A phenylalanine on a loop, the only aromatic residue in a site rich in glutamate, marked the surface studied here on archaeal elongation factor 1-beta. The binder was a nanobody. Every structure was computed, and every reported effect rests on a prediction rather than a measurement.

Target: MGKVAVSFKVMPSDETKDLVAIEKGLKEDLSKNYTLGKSSIEELAFGIKVLKLIVIMGDEGGLVDSVEQRIRSFQDVGEVEVEEVSLIS

Starting nanobody: QVQLVESGGGLVQAGGSLRLSCAASGSISRIINLGWYRQAPGKERELVAAIFGRSIIKYADSVKGRFTISRDNAKNTVYLQMNSLKPEDTAVYYCNFLARPGGSDDLRLHDYWGKGTPVTVSS

Predicted structure:
């Protein structure tokens, strides 16, 4: 059973939301069940910032979608995009 | 297969108004971003107005206060109300959706572009 690194791009629900707080909350929640990789807050375009977050998980079918849905349901998260899925073992 | 169809362009006198519409045909399960871009002859394509994610709205400085973007999620349609039009607004207007198609195992997002609708503002 292999492992994948999944890069998520997380947008806040609106520009007033604090991505630093979202990052902290997501890391606390996701670290309970997943190994976390690099995270960073980056410029997307037009002054909009996003959180990039890497989550390491098994390569089971449906798991990427399940984690995506968990992130999208998080407080102050408006949308999430799966940017990249990379096999690492 | 998803296709975007723009409508509402045309010739209008300066100070006039136009309403652009862009509807997606085909199956879409999730739209992440949507908006309007324009390209005048000899210039690069530029943002006009876009909705990013749930409710982050951005306008180009040159159109703020004159243009309003809106959407109808049930119809997978984005609109651009253009008021107080100026000759410098003359361009081909393109809609863009960043979206996940429906009825597919593909979880990745796709950029869809319309073919463009020309807008000419005469002085």
């Amino acid at each position: 059973m292999g492992k994948v690194a999944v890069s998520f791009k997380v947008m806040p629900s609106d520009e007033t939301k604090d991505l630093v707080a979202i990052e902290k909350g997501l890391k606390e929640d996701l670290s309970k069940n997943y190994t976390l990789g690099k995270s960073s807050i980056e410029e997307l375009a037009f002054g909009i910032k996003v959180l990039k977050l890497i989550v390491i998980m098994g390569d089971e079918g449906g798991l990427v979608d399940s984690v995506e849905q968990r992130i999208r349901s998080f407080q102050d998260v408006g949308e999430v995009e799966v940017e990249e899925v990379s096999l690492i073992s | 297969q998803v296709q975007l169809v723009e409508s509402g362009g045309g010739l209008v006198q300066a100070g006039g108004s136009l309403r652009l519409s862009c509807a997606a045909s085909g199956s879409i399960s999730r739209i992440i971003n949507l908006g309007w871009y324009r390209q005048a002859p000899g210039k690069e394509r530029e943002l006009v107005a876009a909705i990013f994610g749930r409710s982050i709205i951005k306008y180009a400085d040159s159109v703020k206060g004159r243009f309003t973007i809106s959407r109808d999620n049930a119809k997978n349609t984005v609109y651009l109300q253009m008021n107080s039009l100026k000759p410098e607004d003359t361009a081909v207007y393109y809609c863009n959706f960043l979206a996940r198609p429906g009825g597919s195992d593909d979880l990745r997002l796709h950029d869809y572009w319309g073919k463009g609708t020309p807008v000419t503002v005469s002085s």

Numbering runs sequentially along each chain and follows no antibody scheme. At the outset, the binder's CDR2 lay against the target's Phe46, Ile48 and the loop around Asp14. CDR1 and CDR3 met the strand beginning at Glu79 and the helix carrying Glu68 and Arg72. Each step mutated the parent sequence, meaning the best design up to that point.

## Step 1: R30K and R54V

The binder's Arg30, in CDR1, formed a salt bridge with the target's Glu79 and lay against Arg72 despite their like charges. Arg54, in CDR2, touched the target's Ser13 and Gly78. In complex with the target, R30K with R54V was predicted to reduce affinity. The variant could not be placed reliably, so neither mutation could be singled out, and both were dropped.

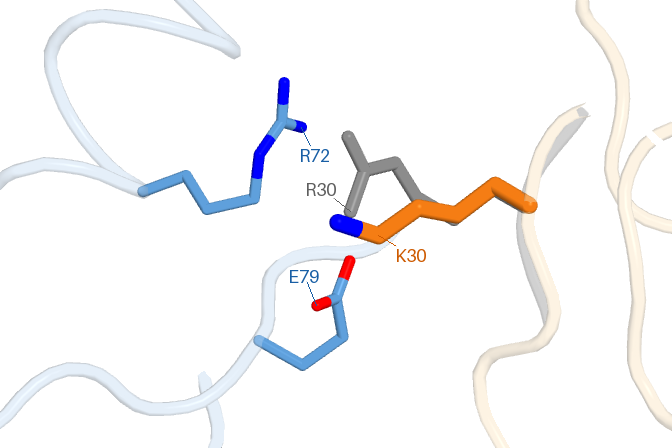
R30K laid onto the parent's pose near Arg72 and Glu79, with the old side chain gray, the new one orange and target residues blue. Dashes in these pictures mark polar contacts in a single prediction; the text goes by what most predictions agree on, which may be fewer bonds.

## Step 2: L109S

Leu109, in CDR3, rested on the target's Glu81. The L109S mutant was expected to bind far more avidly than the parent sequence, and it was carried forward. Serine still touched Glu81, and the binder's Arg100 gained a salt bridge with the target's Asp65. A small polar side chain probably suited this acidic strand better than a bulky hydrophobic one.

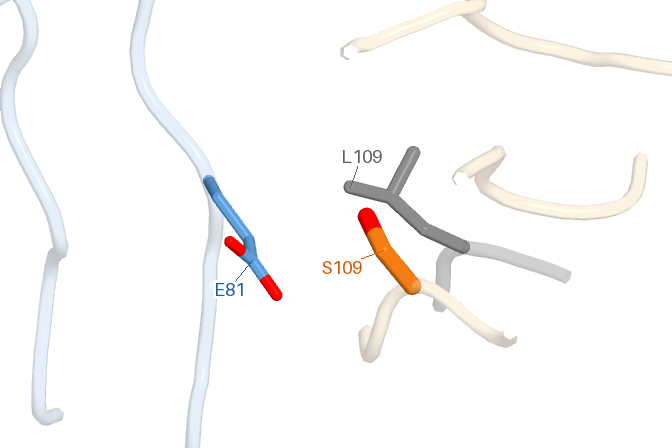
L109S beside the target's Glu81.

## Step 3: I32F and F52W

Ile32, in CDR1, touched the target's Glu79, while Phe52, in CDR2, lay on Phe46 and Ile48. With I32F and F52W made, predicted binding was better, and both entered the parent sequence. Phe32 extended along the target's Glu79, Val80 and Glu81, and Trp52 covered Met11, Ala45 and Ile48. The binder's Ser109 also gained a hydrogen bond to Glu81. The larger rings plausibly buried more surface, though their separate shares were unknown.

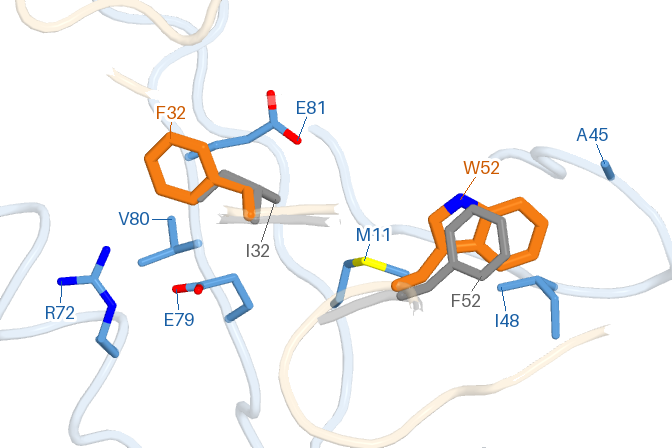
I32F and F52W with the target's Met11, Ala45, Ile48, Arg72 and Glu79 to Glu81.

## Step 4: R30I

Arg30 still paired with the target's Glu79 and leaned on Arg72. Modelled binding after R30I was much reduced, and the mutation was discarded. Isoleucine scarcely reached either residue, and the binder's Ile56 lost the target's Pro12. Removing the like-charge pairing apparently did not compensate for losing the salt bridge and arginine's reach.

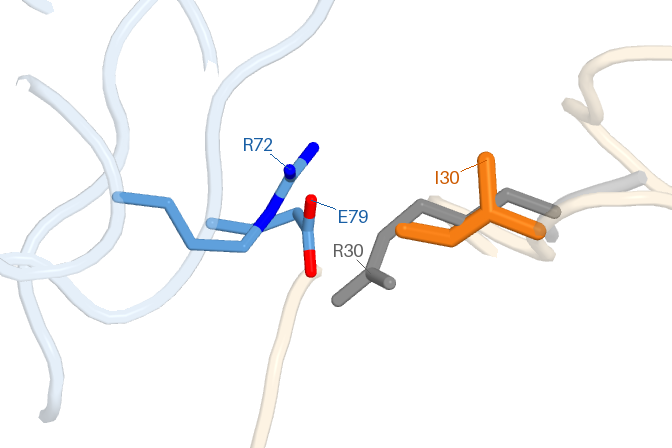
R30I near the target's Arg72 and Glu79.

## Step 5: L98A and S109L

In CDR3, Leu98 only grazed the target's Glu81. Ser109 touched and hydrogen-bonded to Glu81, and also bonded to the Val82 backbone, partly through its own main chain. L98A with S109L was computed to lower affinity sharply, and the parent sequence stood. No dependable pose emerged. Restoring leucine reversed step 2 and could have explained the loss, although L98A may have contributed.

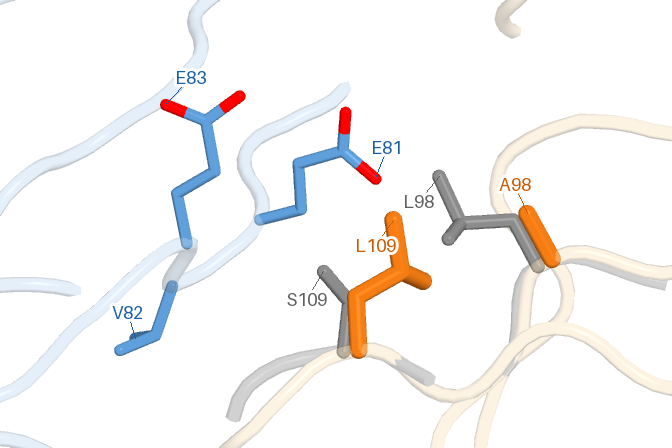
S109L and L98A by the target's Glu81, Val82 and Glu83.

## Step 6: G53W

Gly53, in CDR2, made only faint contact with the target's Met11 and Glu79. The G53W mutant was predicted to bind far less avidly and was not kept. Tryptophan packed against both residues, but the binder's Phe32 lost Val80, Trp52 lost Met11, and Ser55 lost its hydrogen bond to the Ser13 backbone. The ring seemed to gain its contacts by crowding out its neighbours.

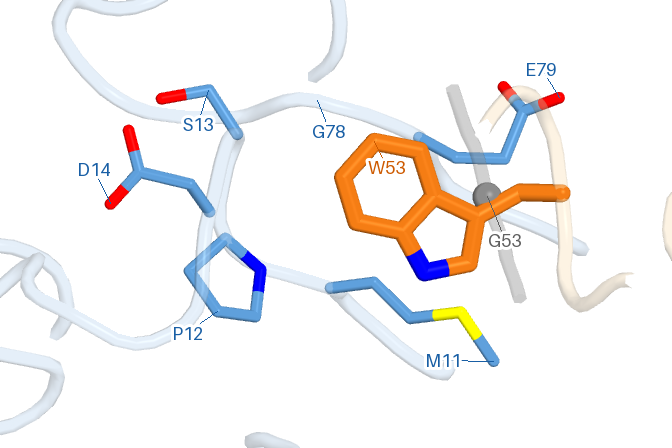
G53W among the target's Met11 to Asp14, Gly78 and Glu79.

## Step 7: F32Y and S109M

Phe32 lay along the target's Glu79 to Glu81, and Ser109 hydrogen-bonded to Glu81 and Val82. With F32Y and S109M, binding was expected to be much poorer, so neither was retained. The complex had no trustworthy pose. Methionine lacks serine's hydroxyl and tyrosine adds one to the ring, and either difference could have mattered.

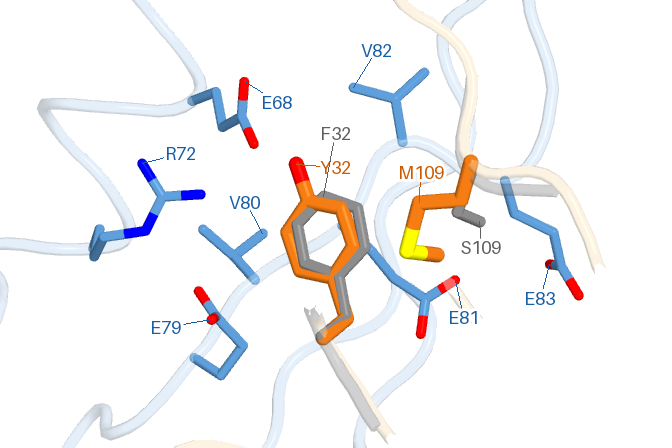
F32Y and S109M laid onto the parent's pose near the target's Glu68, Arg72 and Glu79 to Glu83.

## Step 8: W52F and I56M

In CDR2, Trp52 covered the target's Met11, Ala45 and Ile48, and Ile56 touched Pro12, Asp14, Glu15 and Ile48. Predicted binding after W52F and I56M fell steeply, and the pair was set aside. Phe52 lay on Leu44, Ala45, Phe46 and Ile48 but missed Met11, while Met56 missed Pro12. The binder shifted, bringing its Ala50 and Ala60 onto Phe46. That movement probably explained the loss, since Arg30 came away from Arg72 and lost its Glu79 salt bridge, and Phe32 left Glu81.

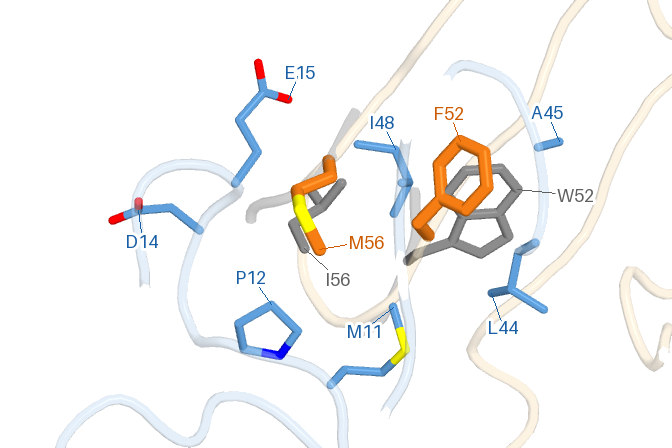
I56M and W52F with the target's Met11, Pro12, Asp14, Glu15, Leu44, Ala45 and Ile48.

## Step 9: R30H

Arg30 lay against the target's Arg72 while pairing with Glu79. R30H was modelled as a strongly affinity-reducing mutation and was dropped. Histidine touched and hydrogen-bonded to Glu79 but no longer met Arg72. A short, mostly neutral ring appeared to be a poor substitute for a long, charged side chain.

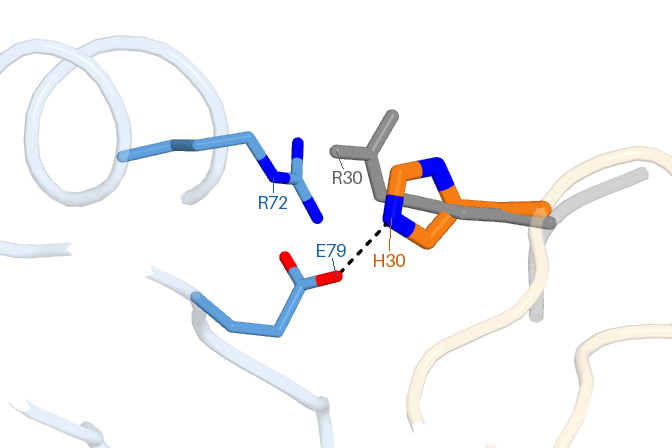
R30H beside the target's Arg72 and Glu79.

## Step 10: R30S and F32L

Arg30 and Phe32 both contacted the target's Glu79, with the ring continuing over Val80 and Glu81. The mutant carrying R30S and F32L was expected to bind much less avidly, leaving the parent sequence in place. Its position on the target was uncertain. Shortening both side chains may have removed much of CDR1's hold, but their effects could not be separated.

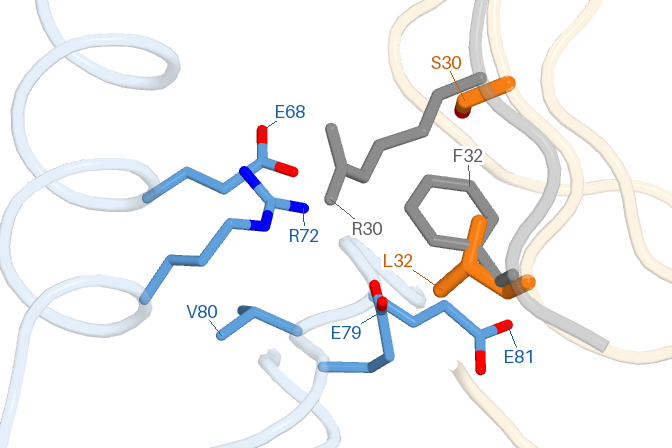
F32L and R30S near the target's Glu68, Arg72 and Glu79 to Glu81.

## Step 11: R108I

Arg108, in CDR3, packed against the target's Glu84 and formed a salt bridge with it. With R108I made, computed binding was poorer, and arginine stayed. Isoleucine touched Glu83 and Glu84 but offered their carboxylates no opposite charge, which was the likely cost.

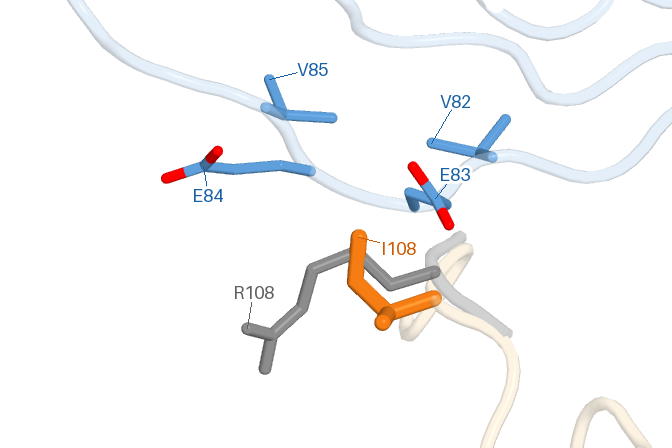
R108I along the target's Val82 to Val85.

## Step 12: L107Y

Leu107, in CDR3, rested on Val64 in the target's helix. Binding after L107Y was predicted to be reduced, and leucine was retained. Tyrosine reached Val64, Asp65 and Val82, while the binder's Ile56 lost Pro12. These contacts did not clearly explain the decline.

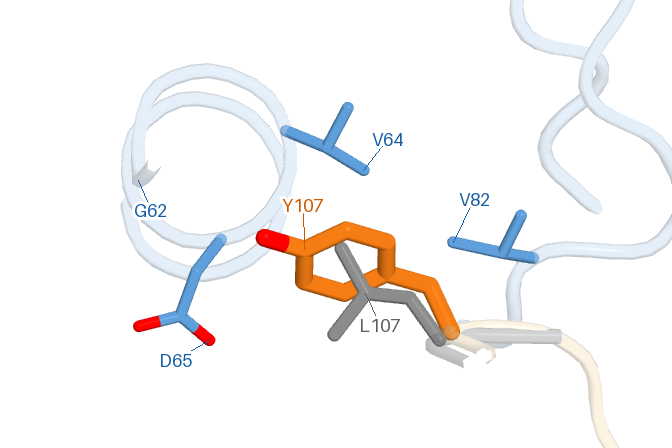
L107Y with the target's Gly62, Val64, Asp65 and Val82.

## Step 13: F32Y and W52P

Phe32 covered the target's Glu79 to Glu81, and Trp52 covered Met11, Ala45 and Ile48. F32Y with W52P was predicted to cut affinity severely and was not adopted. Tyr32 kept the strand contacts and added a hydrogen bond to Glu68. Pro52 touched only Phe46 and Ile48, and the binder's Ile56 lost Pro12. Losing the indole was a plausible cause, although tyrosine was never tested alone.

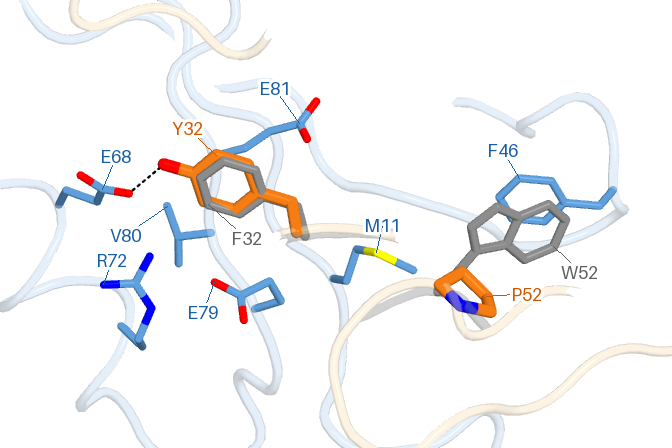
F32Y and W52P with the target's Met11, Phe46, Glu68, Arg72 and Glu79 to Glu81.

## Step 14: K58V and S109N

Lys58, in CDR2, lay on the target's Phe46 and hydrogen-bonded to its backbone, while Ser109 held Glu81 and Val82. The mutant with K58V and S109N was expected to bind far less avidly and was discarded. Val58 kept only the packing, and Asn109 kept only the hydrogen bond to Glu81. The binder's Ile56 also left Glu15, and Arg108 no longer packed on Glu84. Lost bonds to the target's backbone at either position could have been responsible.

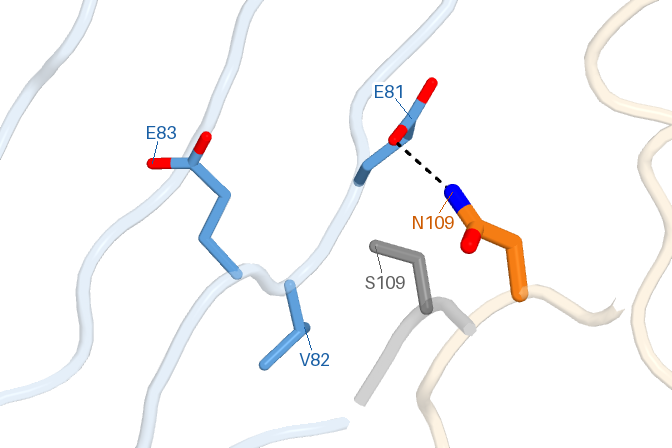
S109N beside the target's Glu81, Val82 and Glu83.

## Step 15: N33F and S55E

Asn33, in CDR1, brushed the target's Met11 and Glu81, and Ser55, in CDR2, hydrogen-bonded to the Ser13 backbone. With N33F and S55E, modelled binding was better, and both joined the parent sequence. Phe33 made no consistent target contact, and Glu55 only skimmed Ser13. Elsewhere, the binder's Arg30 packed onto Glu79, Trp52 onto Leu44 and Ala60 onto Phe46, while Ile56 lost Pro12. The benefit may have come indirectly from a slight reseating, and it could not be assigned to either mutation.

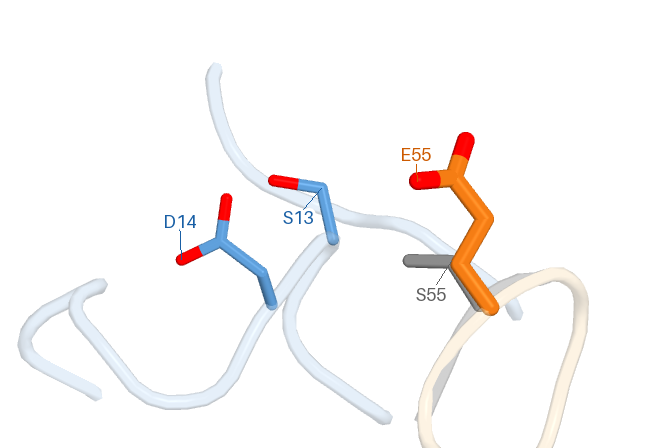
S55E near the target's Ser13 and Asp14.

## Step 16: R30I

Arg30 now packed on the target's Arg72 and Glu79, with its salt bridge intact. Predicted binding after R30I was greatly reduced on this parent too, and arginine stayed. Isoleucine made only marginal contact with Glu68, Arg72 and Glu79. The binder's Trp52 lost Ala45 and Phe46, and Glu55 came close to the like-charged Asp14. This suggested that Arg30 helped to position CDR2 as well.

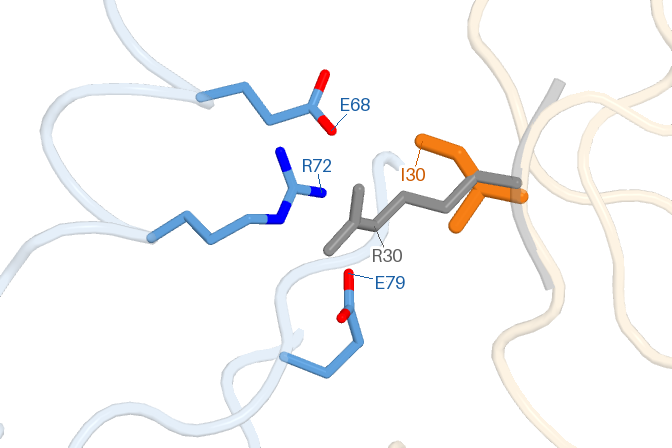
R30I near the target's Glu68, Arg72 and Glu79.

## Step 17: S109D

Ser109 touched and hydrogen-bonded to the target's Glu81, and its main chain paired with Val82. S109D was computed to weaken affinity greatly and was dropped. Aspartate still bonded to the Val82 backbone and touched Glu81, but the hydrogen bond to Glu81 disappeared, and the binder's Leu107 left Asp65. Replacing a hydroxyl donor with a negative charge beside a glutamate was the probable cause.

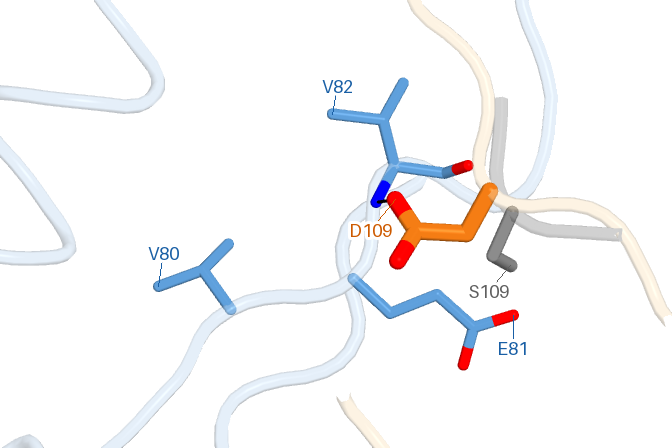
S109D beside the target's Val80, Glu81 and Val82.

## Step 18: R30I and P101G

Arg30 engaged the target's Arg72 and Glu79, whereas Pro101, in CDR3, had no stable target contact. The mutant with R30I and P101G was predicted to bind far less avidly and was not kept. It yielded no reliable pose. R30I alone had already caused a large predicted loss, so the effect of glycine remained unknown.

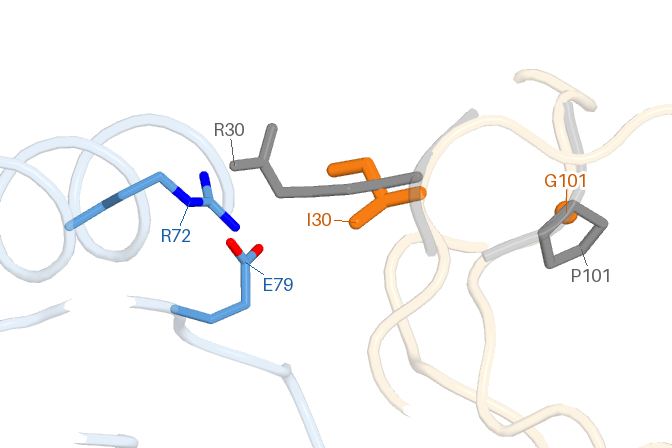
R30I and P101G, with the target's Arg72 and Glu79.

## What the predictions favored

The best design came from step 15 and carried I32F, N33F, F52W, S55E and L109S. Its interface was modelled with confidence, and its predicted binding far exceeded that of the starting nanobody.

Final sequence: QVQLVESGGGLVQAGGSLRLSCAASGSISRIFFLGWYRQAPGKERELVAAIWGREIIKYADSVKGRFTISRDNAKNTVYLQMNSLKPEDTAVYYCNFLARPGGSDDLRSHDYWGKGTPVTVSS

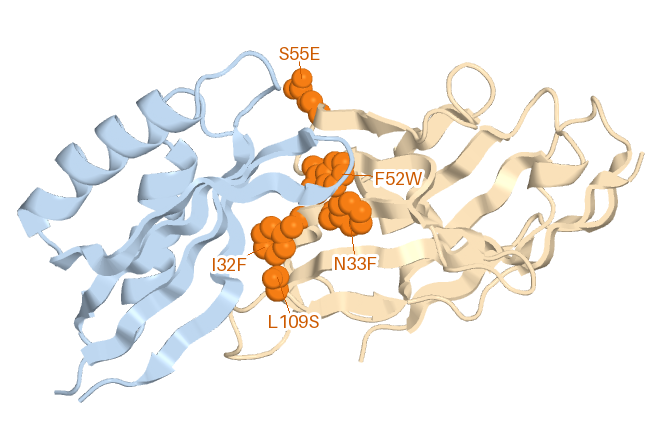
The whole final complex, with the target pale blue, the binder pale orange and side chains that differ from the start as orange spheres.

Along the target's acidic strand, the predictions favored arginine at binder position 30, pairing with Glu79 and reaching Arg72, and a small hydroxyl side chain at 109, bonding to Glu81 while the main chain met Val82. Arginine at 108 suited Glu84. Phenylalanine at 32 covered Glu79 to Glu81, though it was only assessed alongside other mutations. On the helix, leucine at 107 was preferred to tyrosine, and the binder's Arg100, never varied, paired with Glu68.

On the hydrophobic patch formed by the target's Met11, Leu44, Ala45, Phe46 and Ile48, the favored designs placed a broad tryptophan at binder position 52. Ile56 and Lys58 flanked it, with the lysine also pairing with the target's Glu15. Evidence for these choices came only from paired mutations.

The predictions argued against short or uncharged residues at binder position 30, bulky or acidic ones at 109, and a large ring in place of Gly53. Extra contact was not enough in itself, since both G53W and L107Y touched more of the target and still lowered predicted binding.